Scientist: The target is an HPr family protein of the phosphotransferase system, from Spirochaetaceae: MITRELTVTNPKGIHVRPSGLLYKAALKHQSRIVLSKNGQQADCREIVMILALGAQQGDIITLQVEGPDEVEAAAEIEEIFSLNFMDTD

The starting design is a 92-residue minibinder: SRFEVLDQMADVLRQIKRAARNNPEIARTFRRLARSQRKYVVKLLRAEDLGDDFNRELDRELRALIREFEDAMRSLRRNYGVDFENEDLRYN

A model of the two together, with the target as the first chain:
Amino acid sequence: MITRELTVTNPKGIHVRPSGLLYKAALKHQSRIVLSKNGQQADCREIVMILALGAQQGDIITLQVEGPDEVEAAAEIEEIFSLNFMDTD
Amino acid sequence: SRFEVLDQMADVLRQIKRAARNNPEIARTFRRLARSQRKYVVKLLRAEDLGDDFNRELDRELRALIREFEDAMRSLRRNYGVDFENEDLRYN
Repeated sequence: MITRELTVTNPKGIHVRPSGLLYKAALKHQSRIVLSKNGQQADCREIVMILALGAQQGDIITLQVEGPDEVEAAAEIEEIFSLNFMDTD
Repeated sequence: SRFEVLDQMADVLRQIKRAARNNPEIARTFRRLARSQRKYVVKLLRAEDLGDDFNRELDRELRALIREFEDAMRSLRRNYGVDFENEDLRYN
């Protein structure tokens, strides 16, 4: 299992389009990808759970990844955060 | 845009979830709306991946989803006094 702490740096936070990127990444991998904020957990295969986190700019999110491709899956999620969810809107 | 309206709906859902903590009828409404939004968002994301630039069905479904949210918001306000601040669901 891989555990990381990631910071939300995009101004609008994790709303629908960023959630879609995380959701699509989760579908590409066999590993379970869970984001947590303040004890609230979101399985990234459930896009409504990601939206429900209400993550805003500056929030620190705990990433937990467990599975056969956990290294690759974690790296993709970390890249998405580092690219500000490719948020061009 | 479609994504902007869905972001407004996500905010509405967070407000409903907060109100639902101790009220199973409000919690039922939350689950219904969340399921409806999830189904639409997944369909929209798939259409975007396929490059479906113009999709009248997606627009009709979004307008139907907006009506479902507005009806539920009106009912929650009337029946349980739930107050929704700064939420206008608009789509051209």

How does it sit?

Colleague: Every structure and change in binding here comes from computation, not measurement. On binder helix 1, Phe3 and Leu6 cover target Val16, Asp7 hydrogen-bonds to target His15 and the Val16 backbone, and Ala10 and Arg14 meet target Leu51. On helix 2, Val41, Val42 and Leu45 lie against a target surface that includes Ile47 and Tyr23. Binder Arg38, Glu48 and Asp49 form salt bridges with target Glu46, Arg17 and Lys24, respectively.

Scientist: Take Leu6Tyr, Lys17Arg and Asp49Ser. Leu6 rests on target Val16, Lys17 grazes target Gln40 and Ala52, and Asp49 pairs with target Lys24. What happens?

Colleague: Predicted binding is much weaker, with no reliable placement of the binder. Serine gives up the charge facing Lys24 and tyrosine may crowd Val16, but the swaps cannot be judged separately.

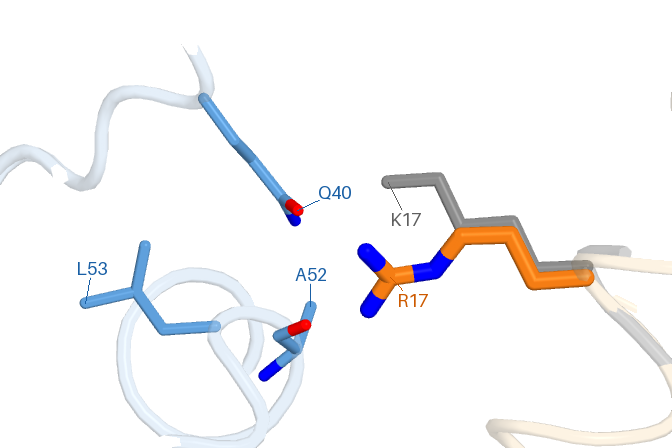
Lys17Arg laid onto the parent's pose near target Gln40, Ala52 and Leu53, with the old side chain gray, the new one orange and target residues blue. In every panel, a dashed line is a polar contact in that particular model; the text counts only contacts that most of the models share.

Scientist: What about Arg14Phe with Glu48Gly? Arg14 hydrogen-bonds to the target's Leu51 backbone and touches Gly54, while Glu48 pairs with target Arg17.

Colleague: The pair is predicted to be severely damaging, and the pose is too uncertain to read. Neither new residue can replace the polar link, and glycine may also loosen helix 2.

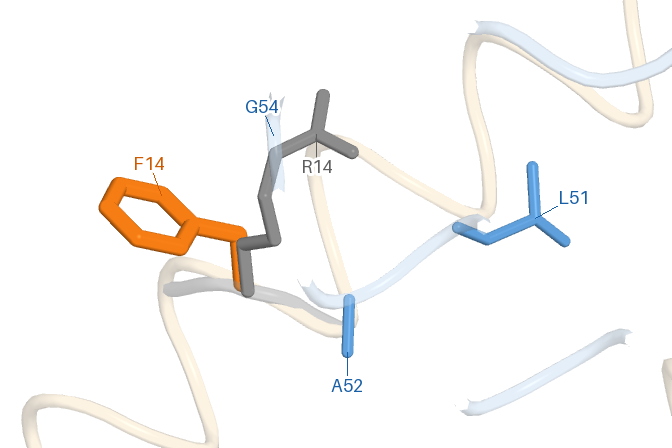
Arg14Phe laid onto the parent's pose near target Leu51, Ala52 and Gly54.

Scientist: And Asp7Gly with Leu45Ile? Asp7 holds target His15 and Val16, and Leu45 lies against target Gly20, Tyr23 and Lys24.

Colleague: Predicted binding is greatly reduced, again without a dependable pose. Glycine has no side chain to accept Asp7's hydrogen bonds, and isoleucine, branching nearer the backbone, may fit differently from leucine.

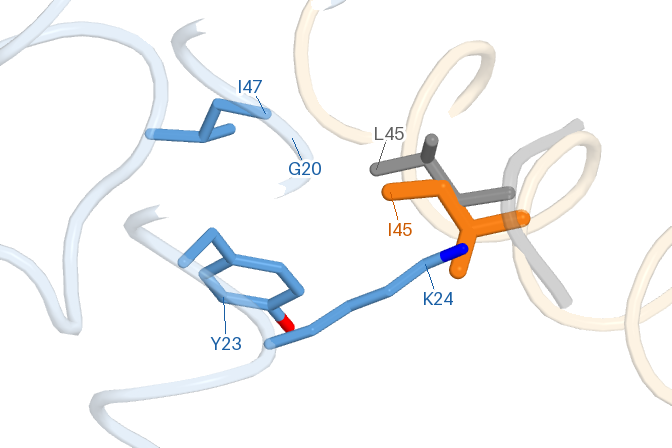
Leu45Ile laid onto the parent's pose near target Gly20, Tyr23, Lys24 and Ile47.

Scientist: Now Arg38Gln and Asp71Arg. Arg38 pairs with target Glu46 and touches Val48, while Asp71, on helix 3, has no lasting target contact.

Colleague: Predicted binding is much stronger, and this variant becomes the parent sequence. Gln38 lies against target Tyr23 and Ile47, hydrogen-bonding to Tyr23 and the Ile47 backbone. Binder Phe30 and Ala34 gain contact with target Val48, though Arg14 loses its backbone bond. The shorter amide may let helix 2 settle better than the salt bridge does. Arg71 stays off the interface, but an indirect contribution is possible.

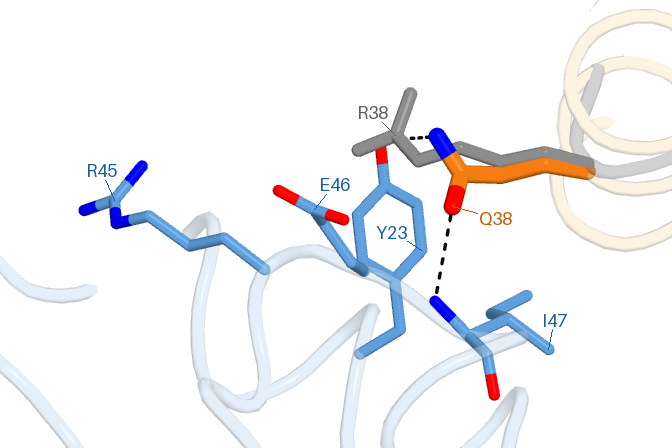
Arg38Gln near target Tyr23, Arg45, Glu46 and Ile47, with the old binder laid onto the new pose.

Scientist: How about Phe30Tyr, Leu45Arg and Arg46Glu, all on helix 2? Phe30 touches target Val48, Leu45 meets target Gly20, Leu21 and Lys24, and Arg46 has no regular partner.

Colleague: Together they are predicted to be very damaging, and no trustworthy pose emerges. One suspect is the new arginine, which would bring positive charge to a partly nonpolar patch beside target Lys24.

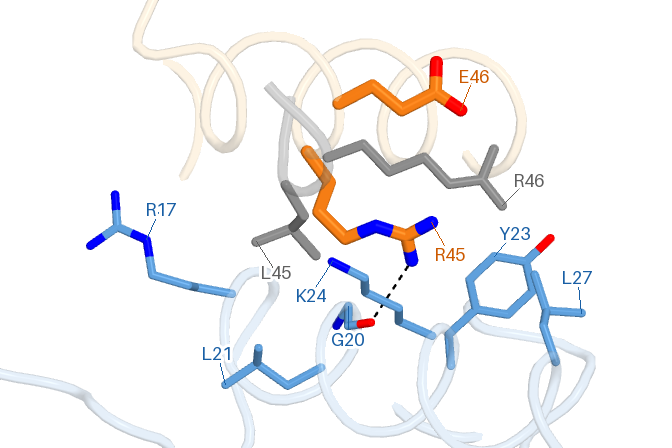
Leu45Arg and Arg46Glu near target Arg17, Gly20, Leu21, Tyr23, Lys24 and Leu27.

Scientist: What does Gln37Met do alone? That helix 2 glutamine only brushes target Val16 and Leu51.

Colleague: Predicted binding is improved, so Met37 joins the parent sequence. It nestles against target Val48, and a flexible nonpolar chain probably suits this greasy patch better than an amide. Binder Arg14 regains its bond to the target's Leu51 backbone. Binder Leu6 and Phe30 slip from target Val16 and Val48, and Gln38 loses its bond to target Tyr23.

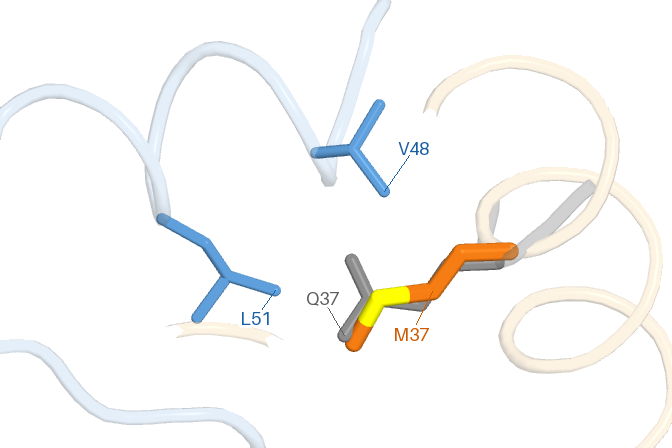
Gln37Met near target Val48 and Leu51, with the old binder laid onto the new pose.

Scientist: And Asn22Thr, at a loop position with no stable target contact?

Colleague: Predicted binding is essentially unchanged. Threonine makes no contact either, which probably explains it, and the parent sequence keeps Asn22.

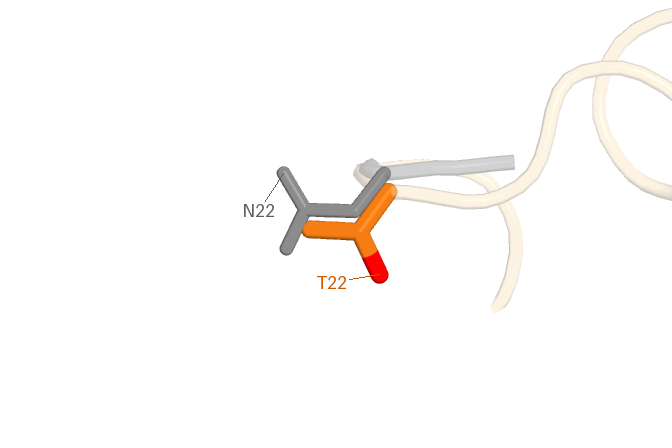
Asn22Thr, with no target residue close enough to draw.

Scientist: What of Lys39Arg on helix 2 and Glu85Val in a loop? Neither old residue engages the target.

Colleague: They are predicted to be tolerated, with no clear gain, and are not kept. Both stay off the interface, although binder Arg14 loses touch with target Gly54.

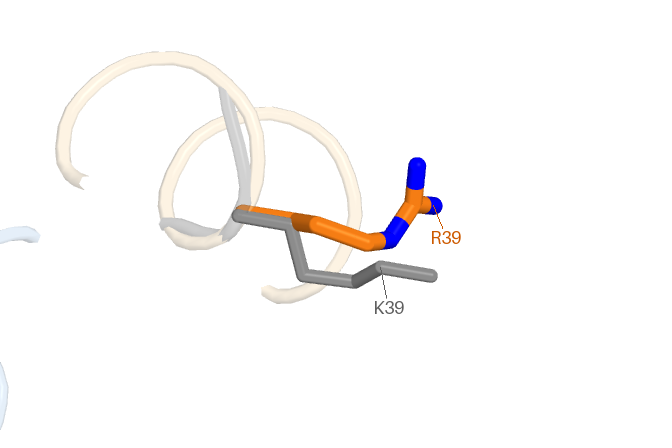
Lys39Arg, with no target residue near enough to show.

Scientist: Consider Lys17Asn and Glu48Ser. Lys17 now hydrogen-bonds to target Gln40, and Glu48 pairs with target Arg17.

Colleague: Predicted binding is weaker. Asn17 only skims Gln40, Ser48 has no steady partner, and binder Gln38 loses packing on target Val48. Both replacements seem too short to reach, and serine lacks the charge that attracts arginine.

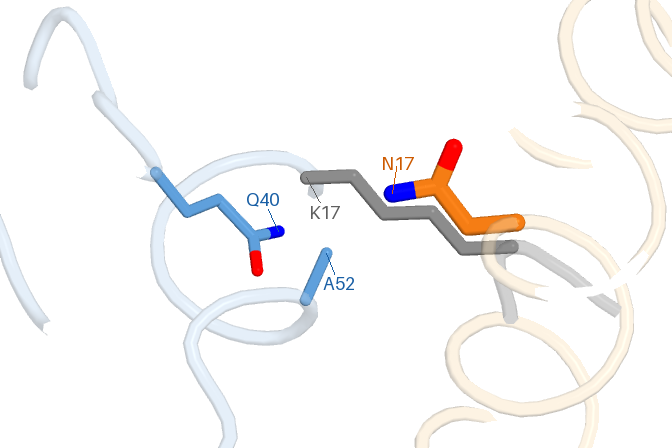
Lys17Asn near target Gln40 and Ala52.

Scientist: And Asp7Met with Gln38Val? Asp7 bonds to target His15 and Val16. Gln38 now lies along target Glu46, Ile47 and Val48, bonding to the backbone of the latter two.

Colleague: Predicted binding is sharply reduced. The pose shifts, with Met7 merely touching His15 and Val38 only Val48, and binder Arg14 loses its backbone bond. Nonpolar side chains cannot replace those hydrogen bonds, which likely help position both helices.

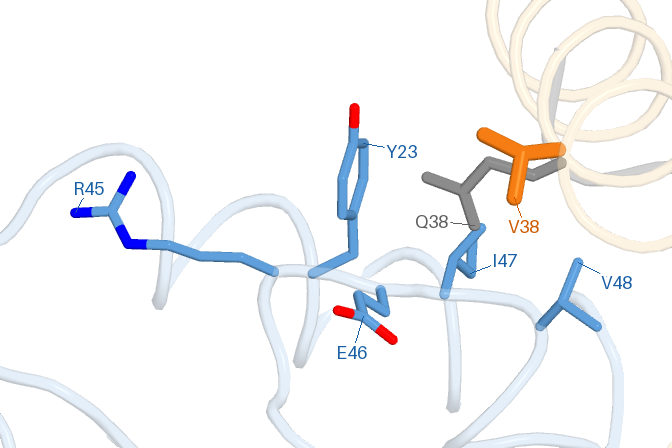
Gln38Val near target Tyr23, Arg45, Glu46, Ile47 and Val48.

Scientist: What about Asp53Leu, at a loop residue that makes no sustained target contact?

Colleague: It is predicted to be tolerated, without clear benefit, so Asp53 stays. The leucine finds no target surface to settle on.

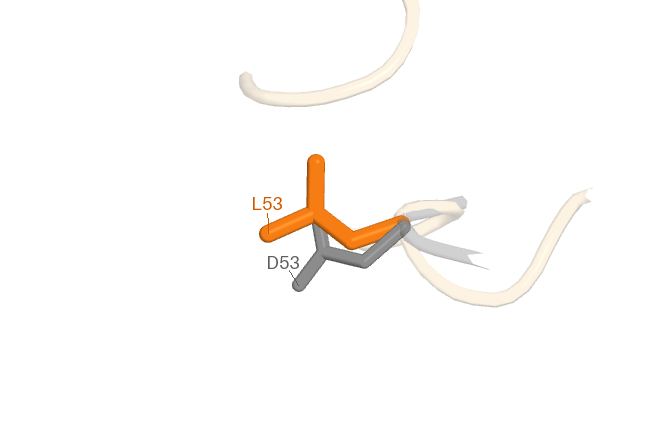
Asp53Leu, with no target residue within drawing range.

Scientist: How do Ala10Val and Leu45Phe fare? Ala10 sits on target Leu51, and Leu45 now only grazes target Gly20, Tyr23, Lys24 and Ile47.

Colleague: Predicted binding is far weaker. Yet Val10 still meets Leu51, and Phe45 presses on target Val16, Gly20, Lys24 and Ile47. Binder Leu6 regains target Val16, while Arg14 leaves target Ala52. The contacts don't explain the drop, though extra bulk may keep the helices from seating well.

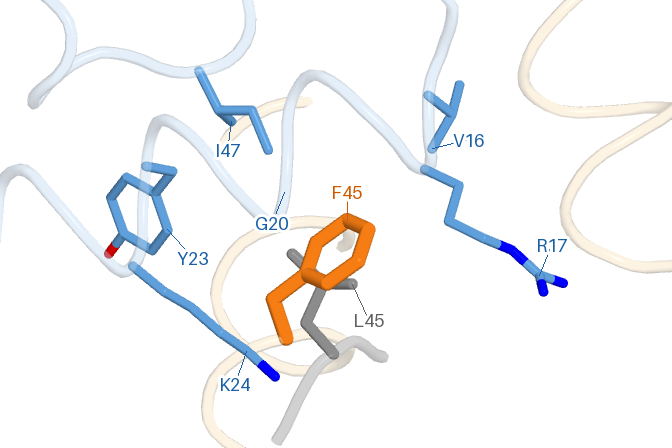
Leu45Phe near target Val16, Arg17, Gly20, Tyr23, Lys24 and Ile47.

Scientist: Take Phe3Lys, Phe30Trp and Glu48Gln. Phe3 covers target Val16 and Arg17, Phe30 now rests on target Met49, and Glu48 pairs with target Arg17.

Colleague: The combination is predicted to be highly damaging. Lys3 touches target His15 instead, Trp30 hardly reaches Met49, and Gln48 loses the salt bridge. Binder Asp7, though unaltered, lets go of target His15 and Val16. Trading a ring for a positive charge near Arg17, while removing its acidic partner, plausibly unsettles this end of the interface.

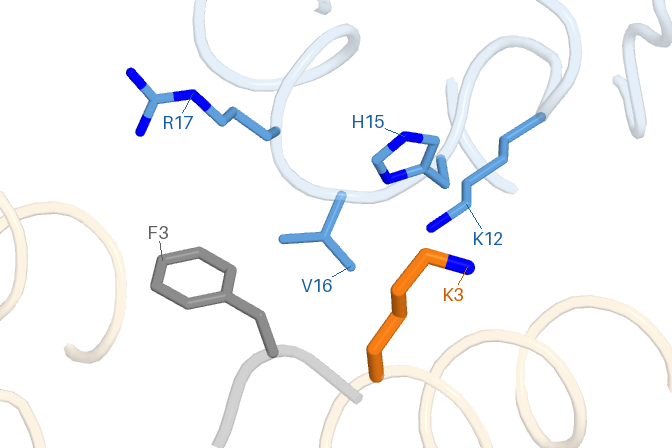
Phe3Lys near target Lys12, His15, Val16 and Arg17.

Scientist: And Ala34Tyr with Gln38Leu? Ala34 lightly touches target Val48 and Met49, and Gln38 bonds to the target's Ile47 and Val48 backbone.

Colleague: Predicted binding is reduced by a wide margin. Tyr34 hydrogen-bonds to target Glu46 and lies on Val48 and Met49, but Leu38 keeps only contact with Val48. Binder Asp7 and Arg14 also lose their bonds to target His15 and Leu51. As with Val38, the missing amide is a likely factor, though tyrosine's bulk could contribute.

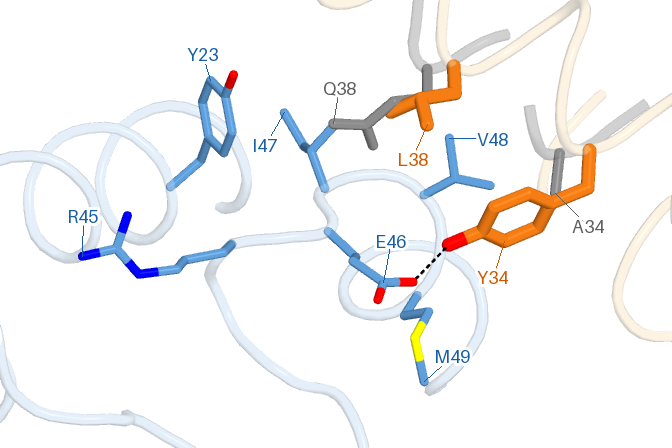
Gln38Leu and Ala34Tyr near target Tyr23, Arg45, Glu46, Ile47, Val48 and Met49.

Scientist: What happens with Leu6Met, Asp7Trp and Leu45Tyr? Leu6 skims target Val16, Asp7 bonds to target His15 and Val16, and Leu45 sits loosely by target Gly20, Tyr23, Lys24 and Ile47.

Colleague: Predicted binding is a great deal weaker. Met6 meets Val16, Trp7 spreads over target Ile14, His15, Leu51 and Gly54, and Tyr45 touches Gly20 and bonds to Lys24. Binder Arg14's backbone bond moves from target Leu51 to Ala52. Asp7's hydrogen bonds are gone, and broader packing apparently cannot compensate.

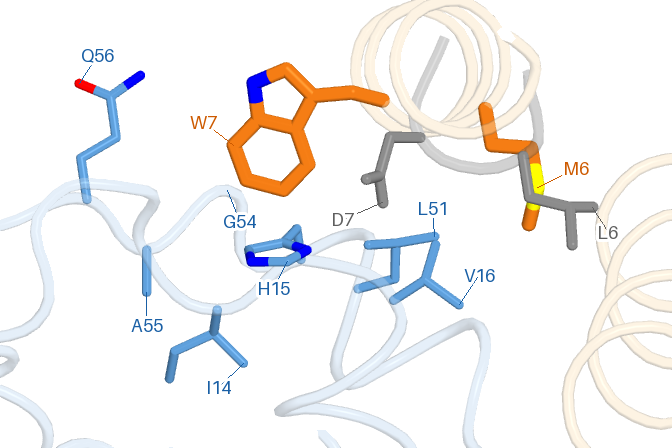
Asp7Trp and Leu6Met near target Ile14, His15, Val16, Leu51, Gly54, Ala55 and Gln56.

Scientist: How about Phe3Trp and Leu6Tyr? Phe3 lies on target Val16 and Arg17, and Leu6 just reaches Val16.

Colleague: These swaps are predicted to be strongly damaging. Trp3 keeps the same partners and Tyr6 rests on Val16, but binder Asp7 loses its hold on target His15 and Val16. The larger rings may prop helix 1 away from the target.

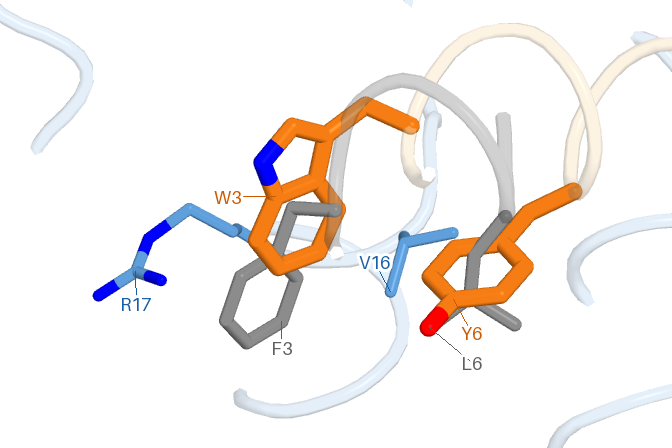
Phe3Trp and Leu6Tyr near target Val16 and Arg17.

Scientist: And Met9Ile and Asp11Asn on helix 1, with Arg56Pro on helix 3? None of the old residues has a steady target contact.

Colleague: The set is predicted to be advantageous and enters the parent sequence. The new residues make no steady contact either, but binder Leu6 now settles on target Val16, and Met37 on target Leu51. A subtle change in the binder's shape could be responsible, though no individual swap can take the credit.

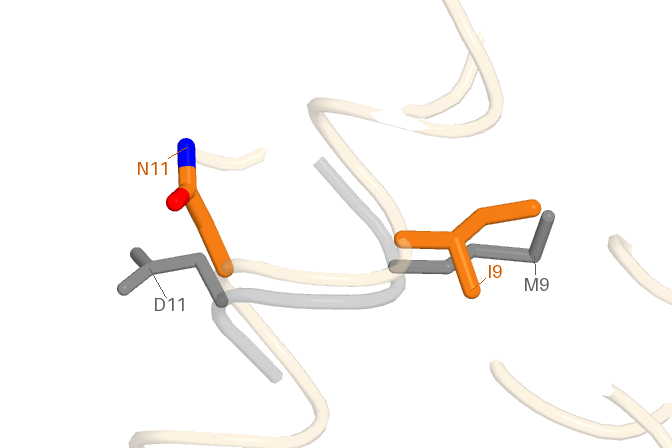
Met9Ile and Asp11Asn, with no target residue close enough to draw.

Scientist: What about Tyr80His, at a helix 3 position that doesn't engage the target?

Colleague: Predicted binding is about the same, probably because histidine also stays clear of the interface. Tyr80 is retained.

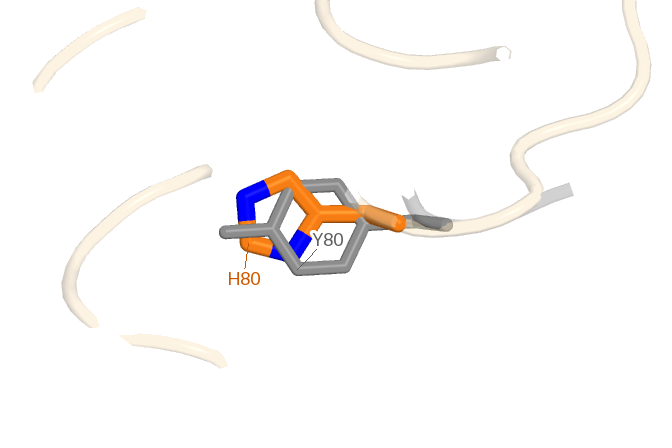
Tyr80His, with no target residue near enough to show.

Scientist: Which design comes out best overall?

Colleague: The one carrying Met9Ile, Asp11Asn, Gln37Met, Arg38Gln, Arg56Pro and Asp71Arg. Its modelled interface is confident, and predicted binding is much stronger than at the start. Its sequence is: SRFEVLDQIANVLRQIKRAARNNPEIARTFRRLARSMQKYVVKLLRAEDLGDDFNPELDRELRALIREFERAMRSLRRNYGVDFENEDLRYN

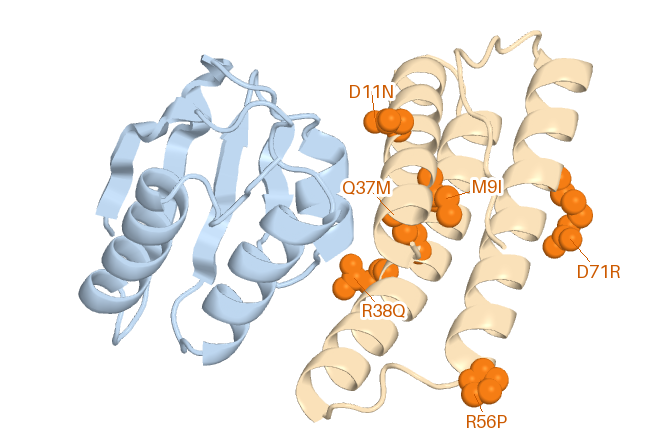
The final complex, with the target pale blue, the binder pale orange and side chains that differ from the start as orange spheres.

Scientist: So what does this target want from a binder?

Colleague: The predictions favor polar anchors around a nonpolar patch. Binder Asp7 bonds to target His15 and the Val16 backbone, Gln38 to the Ile47 and Val48 backbone, and Arg14 to the Leu51 backbone. Binder Lys17 reaches target Gln40, while acidic Glu48 and Asp49 answer target Arg17 and Lys24.

For packing, they favor flexible, nonpolar Met37 against target Val48 and Leu51, with small Ala10 and Ala34 nearby. Binder Phe3 and Leu6 cover target Val16, and Val41, Val42 and Leu45 meet target Ile47, Tyr23 and Lys24.

They disfavor nonpolar replacements at binder positions 7 and 38, loss of the acids at 48 and 49, and added bulk at 3, 6, 10, 34 or 45. Those warnings all rest on combined swaps, so each position's share is uncertain, but extra contact alone does not ensure stronger predicted binding.